Student: How does a binder grip a fairly flat β-sheet, where nonpolar and aromatic side chains lie alongside polar groups that are costly to take out of water? The target is 2-C-methyl-D-erythritol 2,4-cyclodiphosphate synthase from Pelotomaculum thermopropionicum, and the binder is a 74-residue minibinder.

The target sequence is: MRVGFGYDVHKLVEGRPLVLGGVSIPFVKGLLGHSDADVLAHAVMDALLGAAGAGDIGRHFPDNDGRYKGISSMKLLARVGDILSRQGLAVVNIDSVVVAQGPKLSPFIEEMQKRMAGALQIQPSQVSVKATTTEGLGFAGKGEGIAAYAVALVHKTGQAAT

The starting binder is: MDFRVSLVHEGDLLILVIYGYDDDDDDDDDDDDDDDDAEVVVVIRVKKDDPAGKKGAAKIATEAIERFERRHQQ

Predicted structure:
Amino acid sequence: MRVGFGYDVHKLVEGRPLVLGGVSIPFVKGLLGHSDADVLAHAVMDALLGAAGAGDIGRHFPDNDGRYKGISSMKLLARVGDILSRQGLAVVNIDSVVVAQGPKLSPFIEEMQKRMAGALQIQPSQVSVKATTTEGLGFAGKGEGIAAYAVALVHKTGQAAT
Amino acid sequence: MDFRVSLVHEGDLLILVIYGYDDDDDDDDDDDDDDDDAEVVVVIRVKKDDPAGKKGAAKIATEAIERFERRHQQ
């Protein structure tokens, strides 16, 4: 059994779509980044890679690599799932927190869980997403950005992937 | 033995909790709605803006699971 921890943060800017957990969310701003800037998916990827002892998202998907410009983070998450499978690791569960003043995220949480679980080829019940605010404090409370935190538990399977 | 991770956000802290579930059939308690009352293996508090603390917390949690497994499987 191994535990990994992930964290990511992106600025909110006008003229960008807002994508969290693979879900496009109606909002006046979106997250700035090289990929689709899905801060929740990125935190989950770092947690999984950390649990696998395989570094972090920047090592596997560098910002200076044009192959990943504009790519969906669900495709990157699926690649992380493949890395785990090749090491004979399986996800036990993932828990996560999105810290955002707005928009209201509760209507989208179930779909985020389904989309991330689908990318990893695991059950939605293995992925938990929670949303919270900082009560108007810091960059997230001022609507300047969104942060995400994730933990992942993985275990060695009885079978290596073939 | 089954385990689960949980993450709690509280102010400027992240609280990492590891739960353990006894899956040994000694007890053989039948189905219920909460898998034999999970035990807390470890609780780790980390500041949200401490990158080294987060990596350390993951390592501490992994080691705590290993110690817990040795105690309950021996």

Tutor: It has to cover the nonpolar surface while giving buried polar groups a partner. The structures here are models, so every effect on binding is a prediction too.

In the starting design, the binder's first strand makes backbone hydrogen bonds to the target's N93, D95 and K130. Its second strand touches the target's F5, Y149 and V151, and its helix runs over the target's first residues, from M1 to Y7. Each mutant is made from the best design so far, the reference, and compared with it. Mutations are always in the binder.

Student: What happens with L to R at position 7, in the first strand, together with K to L at position 48, in a loop?

Tutor: This mutant is far less likely to bind, by the model. In the reference, L7 lies against the target's F5, D95, V97, Y149, A150 and V151, and K48 touches Y149. The mutant has no reliable placement on the target. A charge in the mostly nonpolar surroundings of L7 is a plausible cause, but the two mutations cannot be separated.

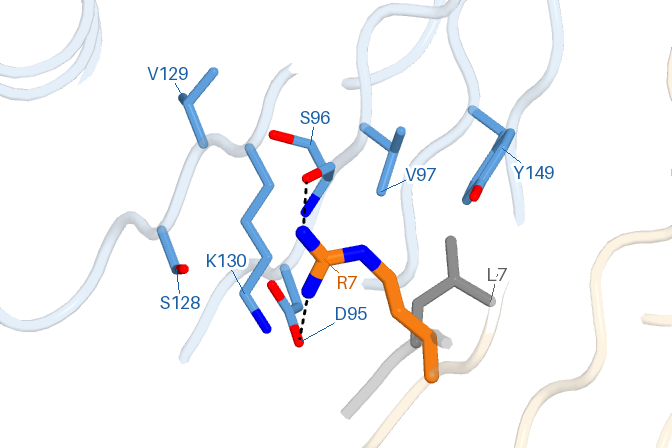
L to R at position 7 near the target's D95, V97, K130 and Y149, with the old side chain gray, the new one orange and target residues blue. The close-ups each come from a single predicted structure, whose polar contacts are dashed; only those that persist from model to model count as bonds in the text.

Student: And K to M at position 54, in the helix?

Tutor: It is predicted to bind much more tightly, and it becomes the reference. M54 meets the same target rings as the lysine did, F5, Y7 and Y149, and the binder's K48 gains a backbone hydrogen bond to Y149. Methionine keeps a long, flexible chain but sheds the charge, which probably makes it easier to bury among aromatics.

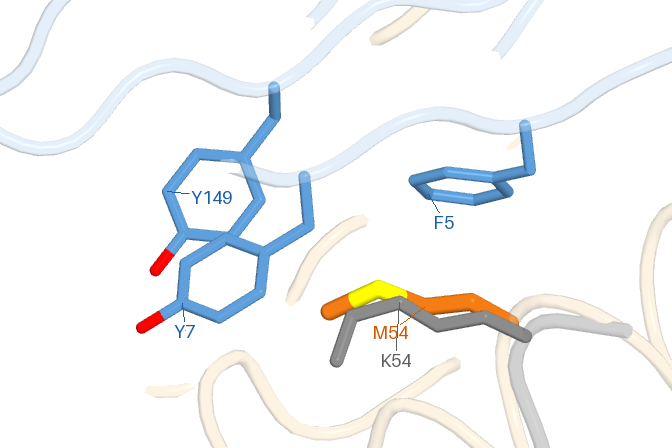
K to M at position 54, with the target's F5, Y7 and Y149.

Student: What about F to Y at position 3, in the first strand?

Tutor: Predicted binding is about the same, so the reference stays. Either ring rests on the target's M1, and the added hydroxyl finds no new partner on the target.

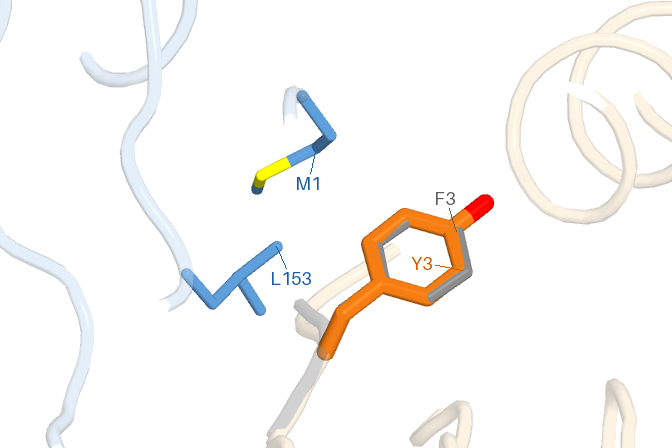
F to Y at position 3, with the target's M1 and L153.

Student: Suppose the helix takes T to L at position 62 and I to L at position 65.

Tutor: That mutant is predicted to bind much more weakly. T62 lies against the target's R2 and hydrogen-bonds to the backbone of V3. Leucine has no hydroxyl for that bond and only grazes M1, R2 and V3, while L65 still touches M1. The binder's A58 also loses the target's G4, A61 loses V3, and L14 loses F5. The helix seems to sit less well, though either mutation could contribute.

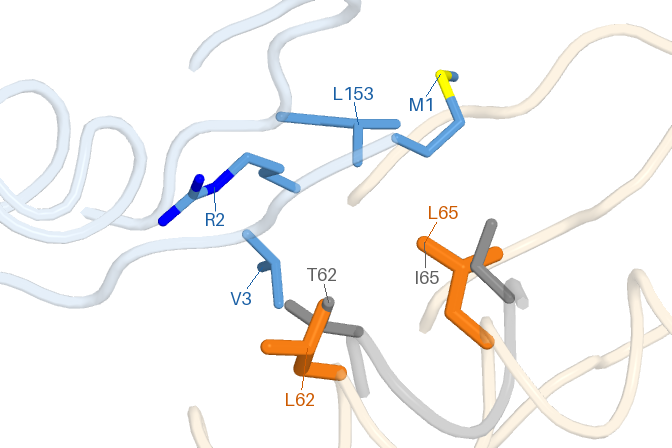
T to L at position 62 and I to L at position 65, with the target's M1, R2, V3 and L153.

Student: How does L to A at position 7 fare?

Tutor: By the model, it is much less likely to bind. A7 keeps the backbone hydrogen bonds to the target's D95 and K130, but a methyl group cannot reach the surface that leucine covers, including F5, V97, Y149 and V151. Since this is a single mutation, it suggests that those backbone bonds need side-chain packing to support them.

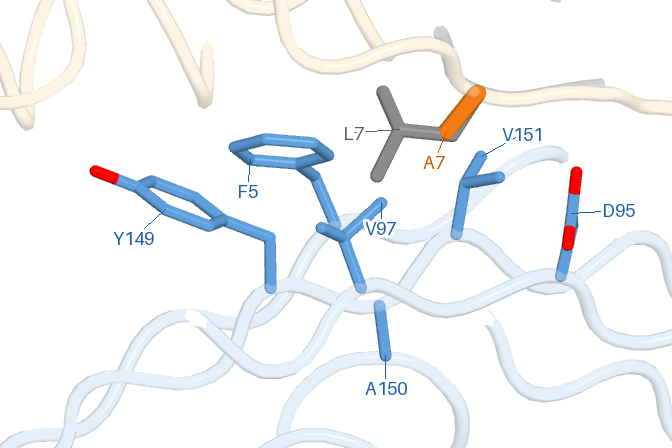
L to A at position 7, with the target's F5, D95, V97, Y149, A150 and V151.

Student: What of M to T at position 54 with I to Q at position 65?

Tutor: The pair is far less likely to bind, by the model, and no dependable pose emerges. In the reference, M54 lies on the target's aromatic cluster and I65 on its M1. Both replacements are more polar, so either could loosen the helix's hold.

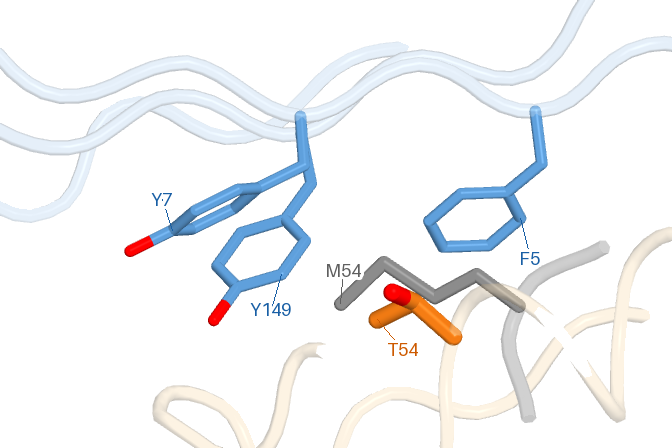
M to T at position 54, with the target's F5, Y7 and Y149.

Student: And V to D at position 5 with L to M at position 16, one in each strand?

Tutor: Binding is much less likely here, by the model. V5 normally makes a backbone hydrogen bond to the target's N93 and nestles against V151, A152 and L153, while L16 also touches V151. The mutant cannot be placed with confidence. Aspartate is a poor strand former and costly to bury, so it is the likelier culprit, but it is not tested alone.

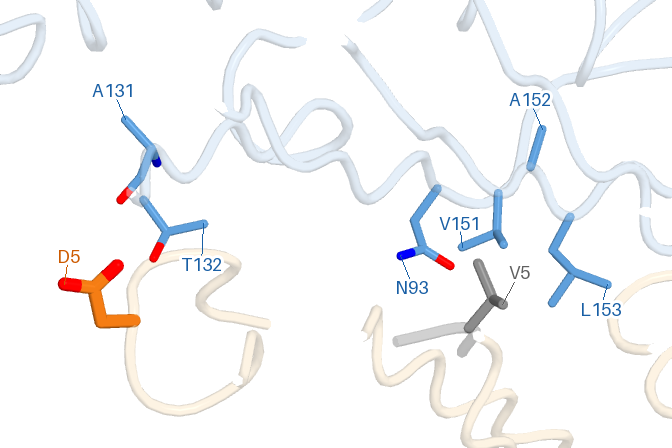
V to D at position 5, laid onto the earlier design's pose, with the target's N93, V151, A152 and L153.

Student: What does R to P at position 4 do in the first strand?

Tutor: It is predicted to bind far more weakly. R4 lies against the target's N93, whereas proline touches V92 and L153 instead. Proline has a constrained backbone and no amide hydrogen, so it may distort the strand just where the neighboring V5 pairs with the target.

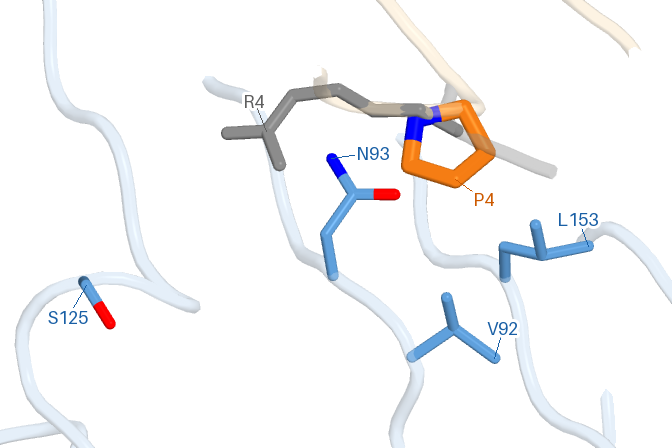
R to P at position 4, with the target's V92, N93, S125 and L153.

Student: How about M to F at position 54?

Tutor: The prediction is essentially unchanged, and the reference keeps M54. Phenylalanine meets the same F5, Y7 and Y149, and the binder's V46 gains contact with the target's F5. This spot apparently accepts a ring as readily as a flexible nonpolar chain.

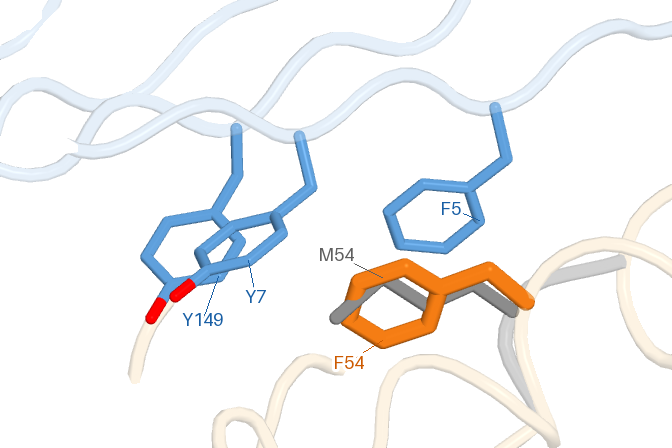
M to F at position 54, with the target's F5, Y7 and Y149.

Student: And L to I at position 14, in the second strand?

Tutor: This mutant is predicted to bind more weakly. Both isomers touch the target's F5 and Y149, and the binder's V5 even picks up the target's V3, so the contacts do not explain the drop. Branching closer to the backbone may fit the rings less well.

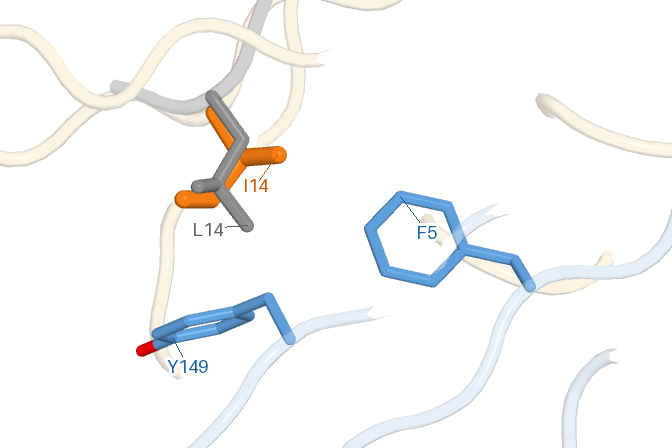
L to I at position 14, with the target's F5 and Y149.

Student: What follows from F to M at position 3 plus A to L at position 58, in the helix?

Tutor: The mutant is much less likely to bind, by the model. M3 still touches the target's M1. A58 sits over the target's V3 and G4, and leucine extends to F5 as well. The binder's I18 and I65 gain V3, and E69 hydrogen-bonds to the backbone of M1. However, V5 loses its packing on N93, L7 loses F5, and M54 loses Y7. The larger residue at 58 may shift the binder, although position 3 changes too.

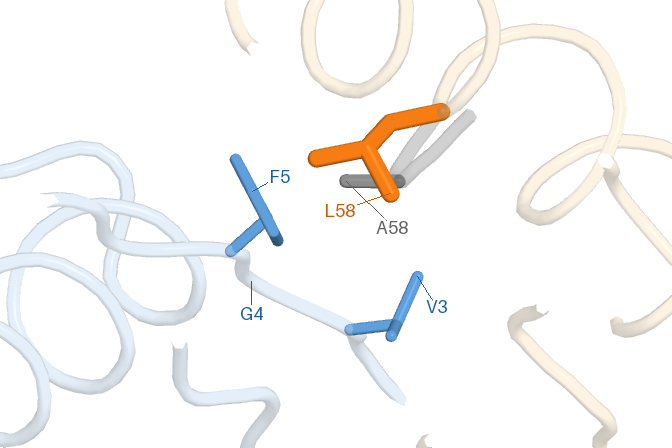
A to L at position 58, with the target's V3, G4 and F5.

Student: And A to L at position 61, a turn further along the helix?

Tutor: It is predicted to bind much more weakly. Both side chains touch the target's V3, but with leucine the binder's first strand sits differently: L7 gains S96 while losing F5 and V151, and V5 no longer packs against N93. The added bulk probably acts as a wedge, disturbing contacts some distance away.

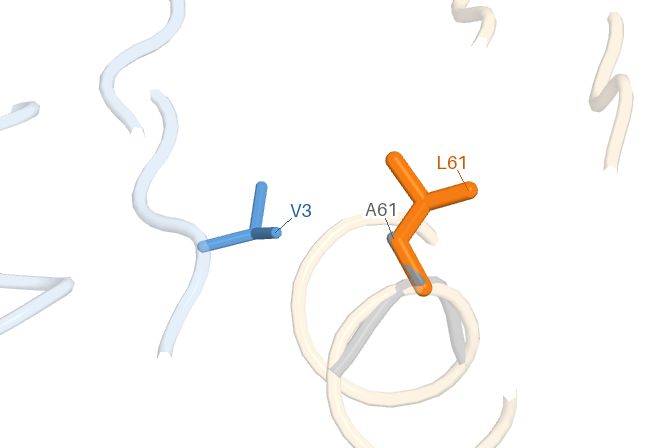
A to L at position 61, with the target's V3.

Student: What about L to E at position 7 and L to Y at position 14?

Tutor: Together they make the binder far less likely to bind, by the model, and its position on the target is uncertain. Both leucines normally touch the target's F5 and Y149. Glutamate would bring a negative charge into that nonpolar patch, close to the target's D95, and tyrosine might crowd it. Their shares of the loss are unknown.

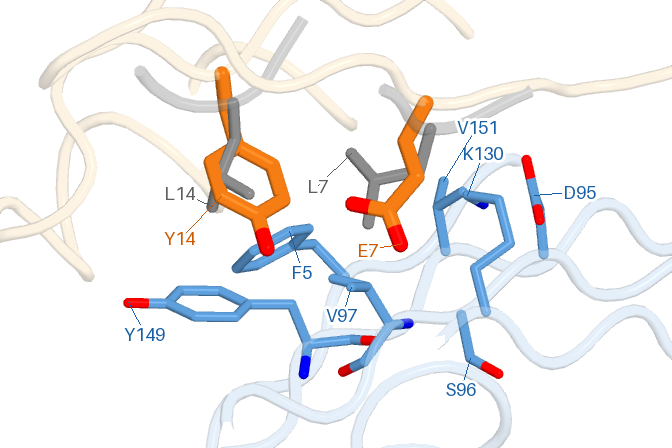
L to E at position 7 and L to Y at position 14, with the target's F5, D95, V97, Y149 and V151.

Student: How does V to L at position 8, in the first strand, do with K to V at position 48?

Tutor: This mutant is predicted to bind more tightly and becomes the reference, carrying both mutations along with M54. Neither residue at position 8 has a steady contact with the target. V48 keeps the backbone hydrogen bond to the target's Y149 but gives up the lysine's packing there. The contacts do not account for the gain. The binder's own strand or loop may be better supported, but neither mutation can take the credit alone.

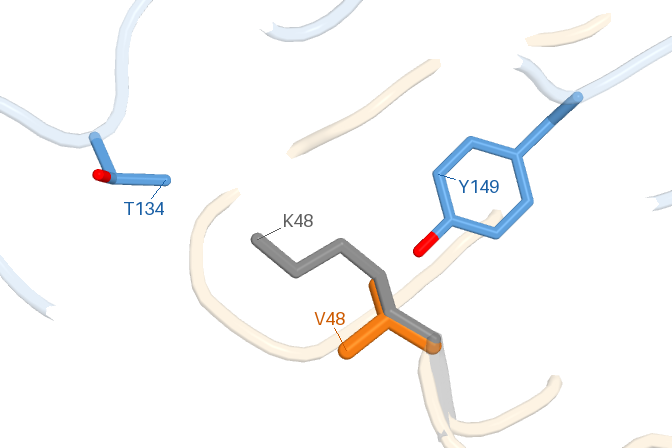
K to V at position 48, with the target's T134 and Y149.

Student: And M to I at position 54?

Tutor: It is less likely to bind, by the model. Isoleucine still touches the target's F5, Y7 and Y149, and the binder's A57 gains F5, so no lost contact explains it. Given how methionine and phenylalanine fare, nonpolar character seems insufficient: a shorter, β-branched side chain may fit the rings or the helix less well.

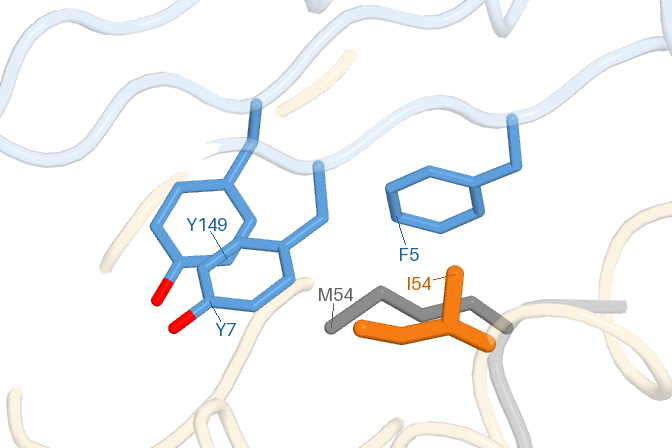
M to I at position 54, with the target's F5, Y7 and Y149.

Student: What does A to I at position 58 give?

Tutor: Binding is predicted to be far weaker. Isoleucine adds the target's F5 to the V3 and G4 that alanine touches, and the binder's H9 gains Y149. Yet L7 loses F5, and M54 loses both Y7 and Y149. This resembles the mutant with leucine at 58, now with no accompanying mutation. The helix probably needs a small residue to lie close over the target's G4.

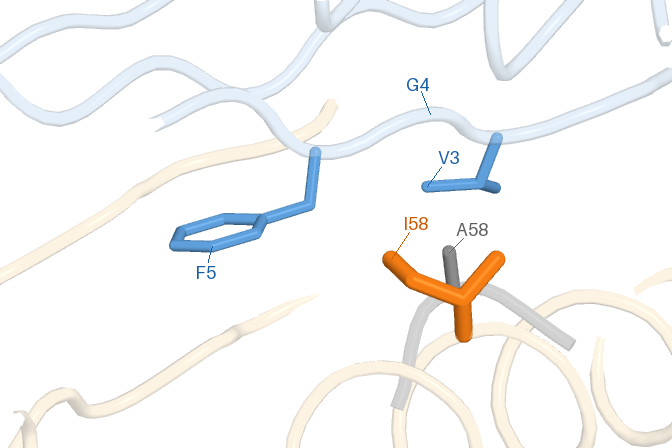
A to I at position 58, with the target's V3, G4 and F5.

Student: What about Y to F at position 21, in the second strand, with D to A at position 29, in a loop?

Tutor: The mutant is about as likely to bind as the reference, by the model, and is not kept. Neither position contacts the target consistently, before or after, so removing the hydroxyl and the charge has little to act on at the interface.

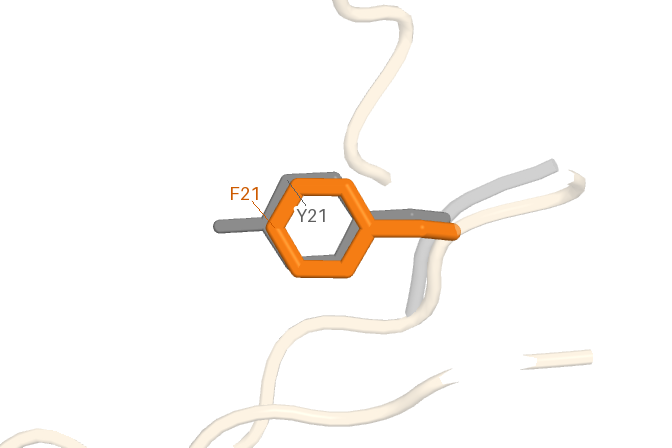
Y to F at position 21, with no target residue close enough to be drawn.

Student: And F to Y at position 3 with P to K at position 51, in the helix?

Tutor: Predicted binding hardly moves, so the reference stands. Y3 stays on the target's M1, and lysine touches the target's Y7 as proline does, perhaps using its hydrocarbon stem while its charge remains in water.

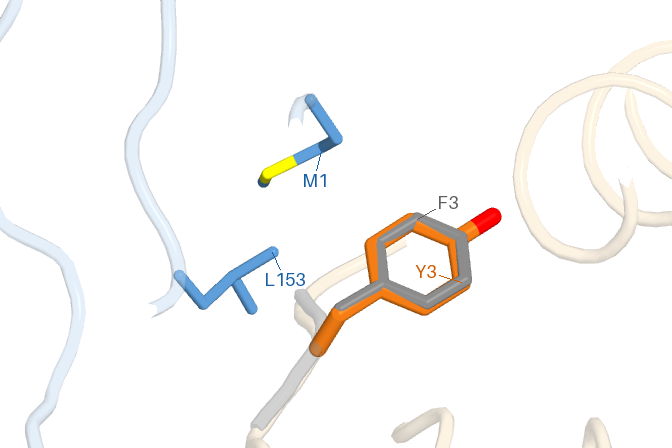
F to Y at position 3, with the target's M1 and L153.

Student: What if the current reference takes only F to Y at position 3?

Tutor: It is predicted to bind about equally well, and F3 stays. Both rings again lie on the target's M1, so the hydroxyl seems to make no difference in this background either.

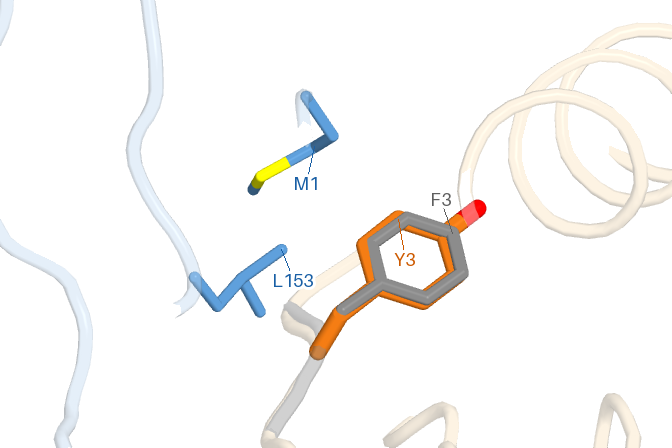
F to Y at position 3, with the target's M1 and L153.

Student: Which design comes out best overall?

Tutor: The one with K to M at position 54, V to L at position 8 and K to V at position 48. It is predicted to bind much more tightly than the starting design, and its modeled interface is confident.

Its sequence is: MDFRVSLLHEGDLLILVIYGYDDDDDDDDDDDDDDDDAEVVVVIRVKVDDPAGMKGAAKIATEAIERFERRHQQ

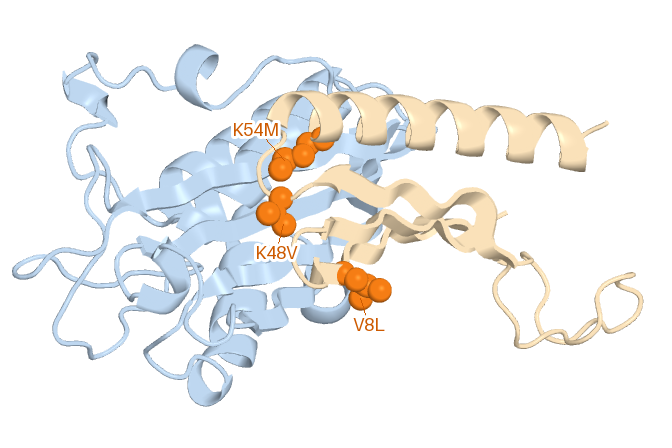
The whole final complex, with the target pale blue, the binder pale orange and side chains that differ from the start as orange spheres.

Student: So what does this target want from a binder?

Tutor: The predictions favor a regular strand that makes backbone hydrogen bonds to the target's N93, D95 and K130, backed by nonpolar side chains. The binder's L7 is central to that packing, with V5 beside it, and leucine is preferred to isoleucine at position 14. The target's F5, Y7 and Y149 favor a sizable uncharged residue at binder position 54, either methionine or phenylalanine. Over the target's V3 and G4, the helix does best with alanine at 58 and 61. T62, with its hydrogen bond to the target's backbone, and I65, on M1, are worth keeping, though they are only changed in pairs of mutations. Position 3 accepts phenylalanine or tyrosine.

The predictions argue against shrinking L7, proline at 4, lysine or isoleucine at 54, and bulk at 58 or 61, where a larger side chain costs packing elsewhere. Charges at 5 or 7 also look unfavorable, although that evidence comes only from double mutants.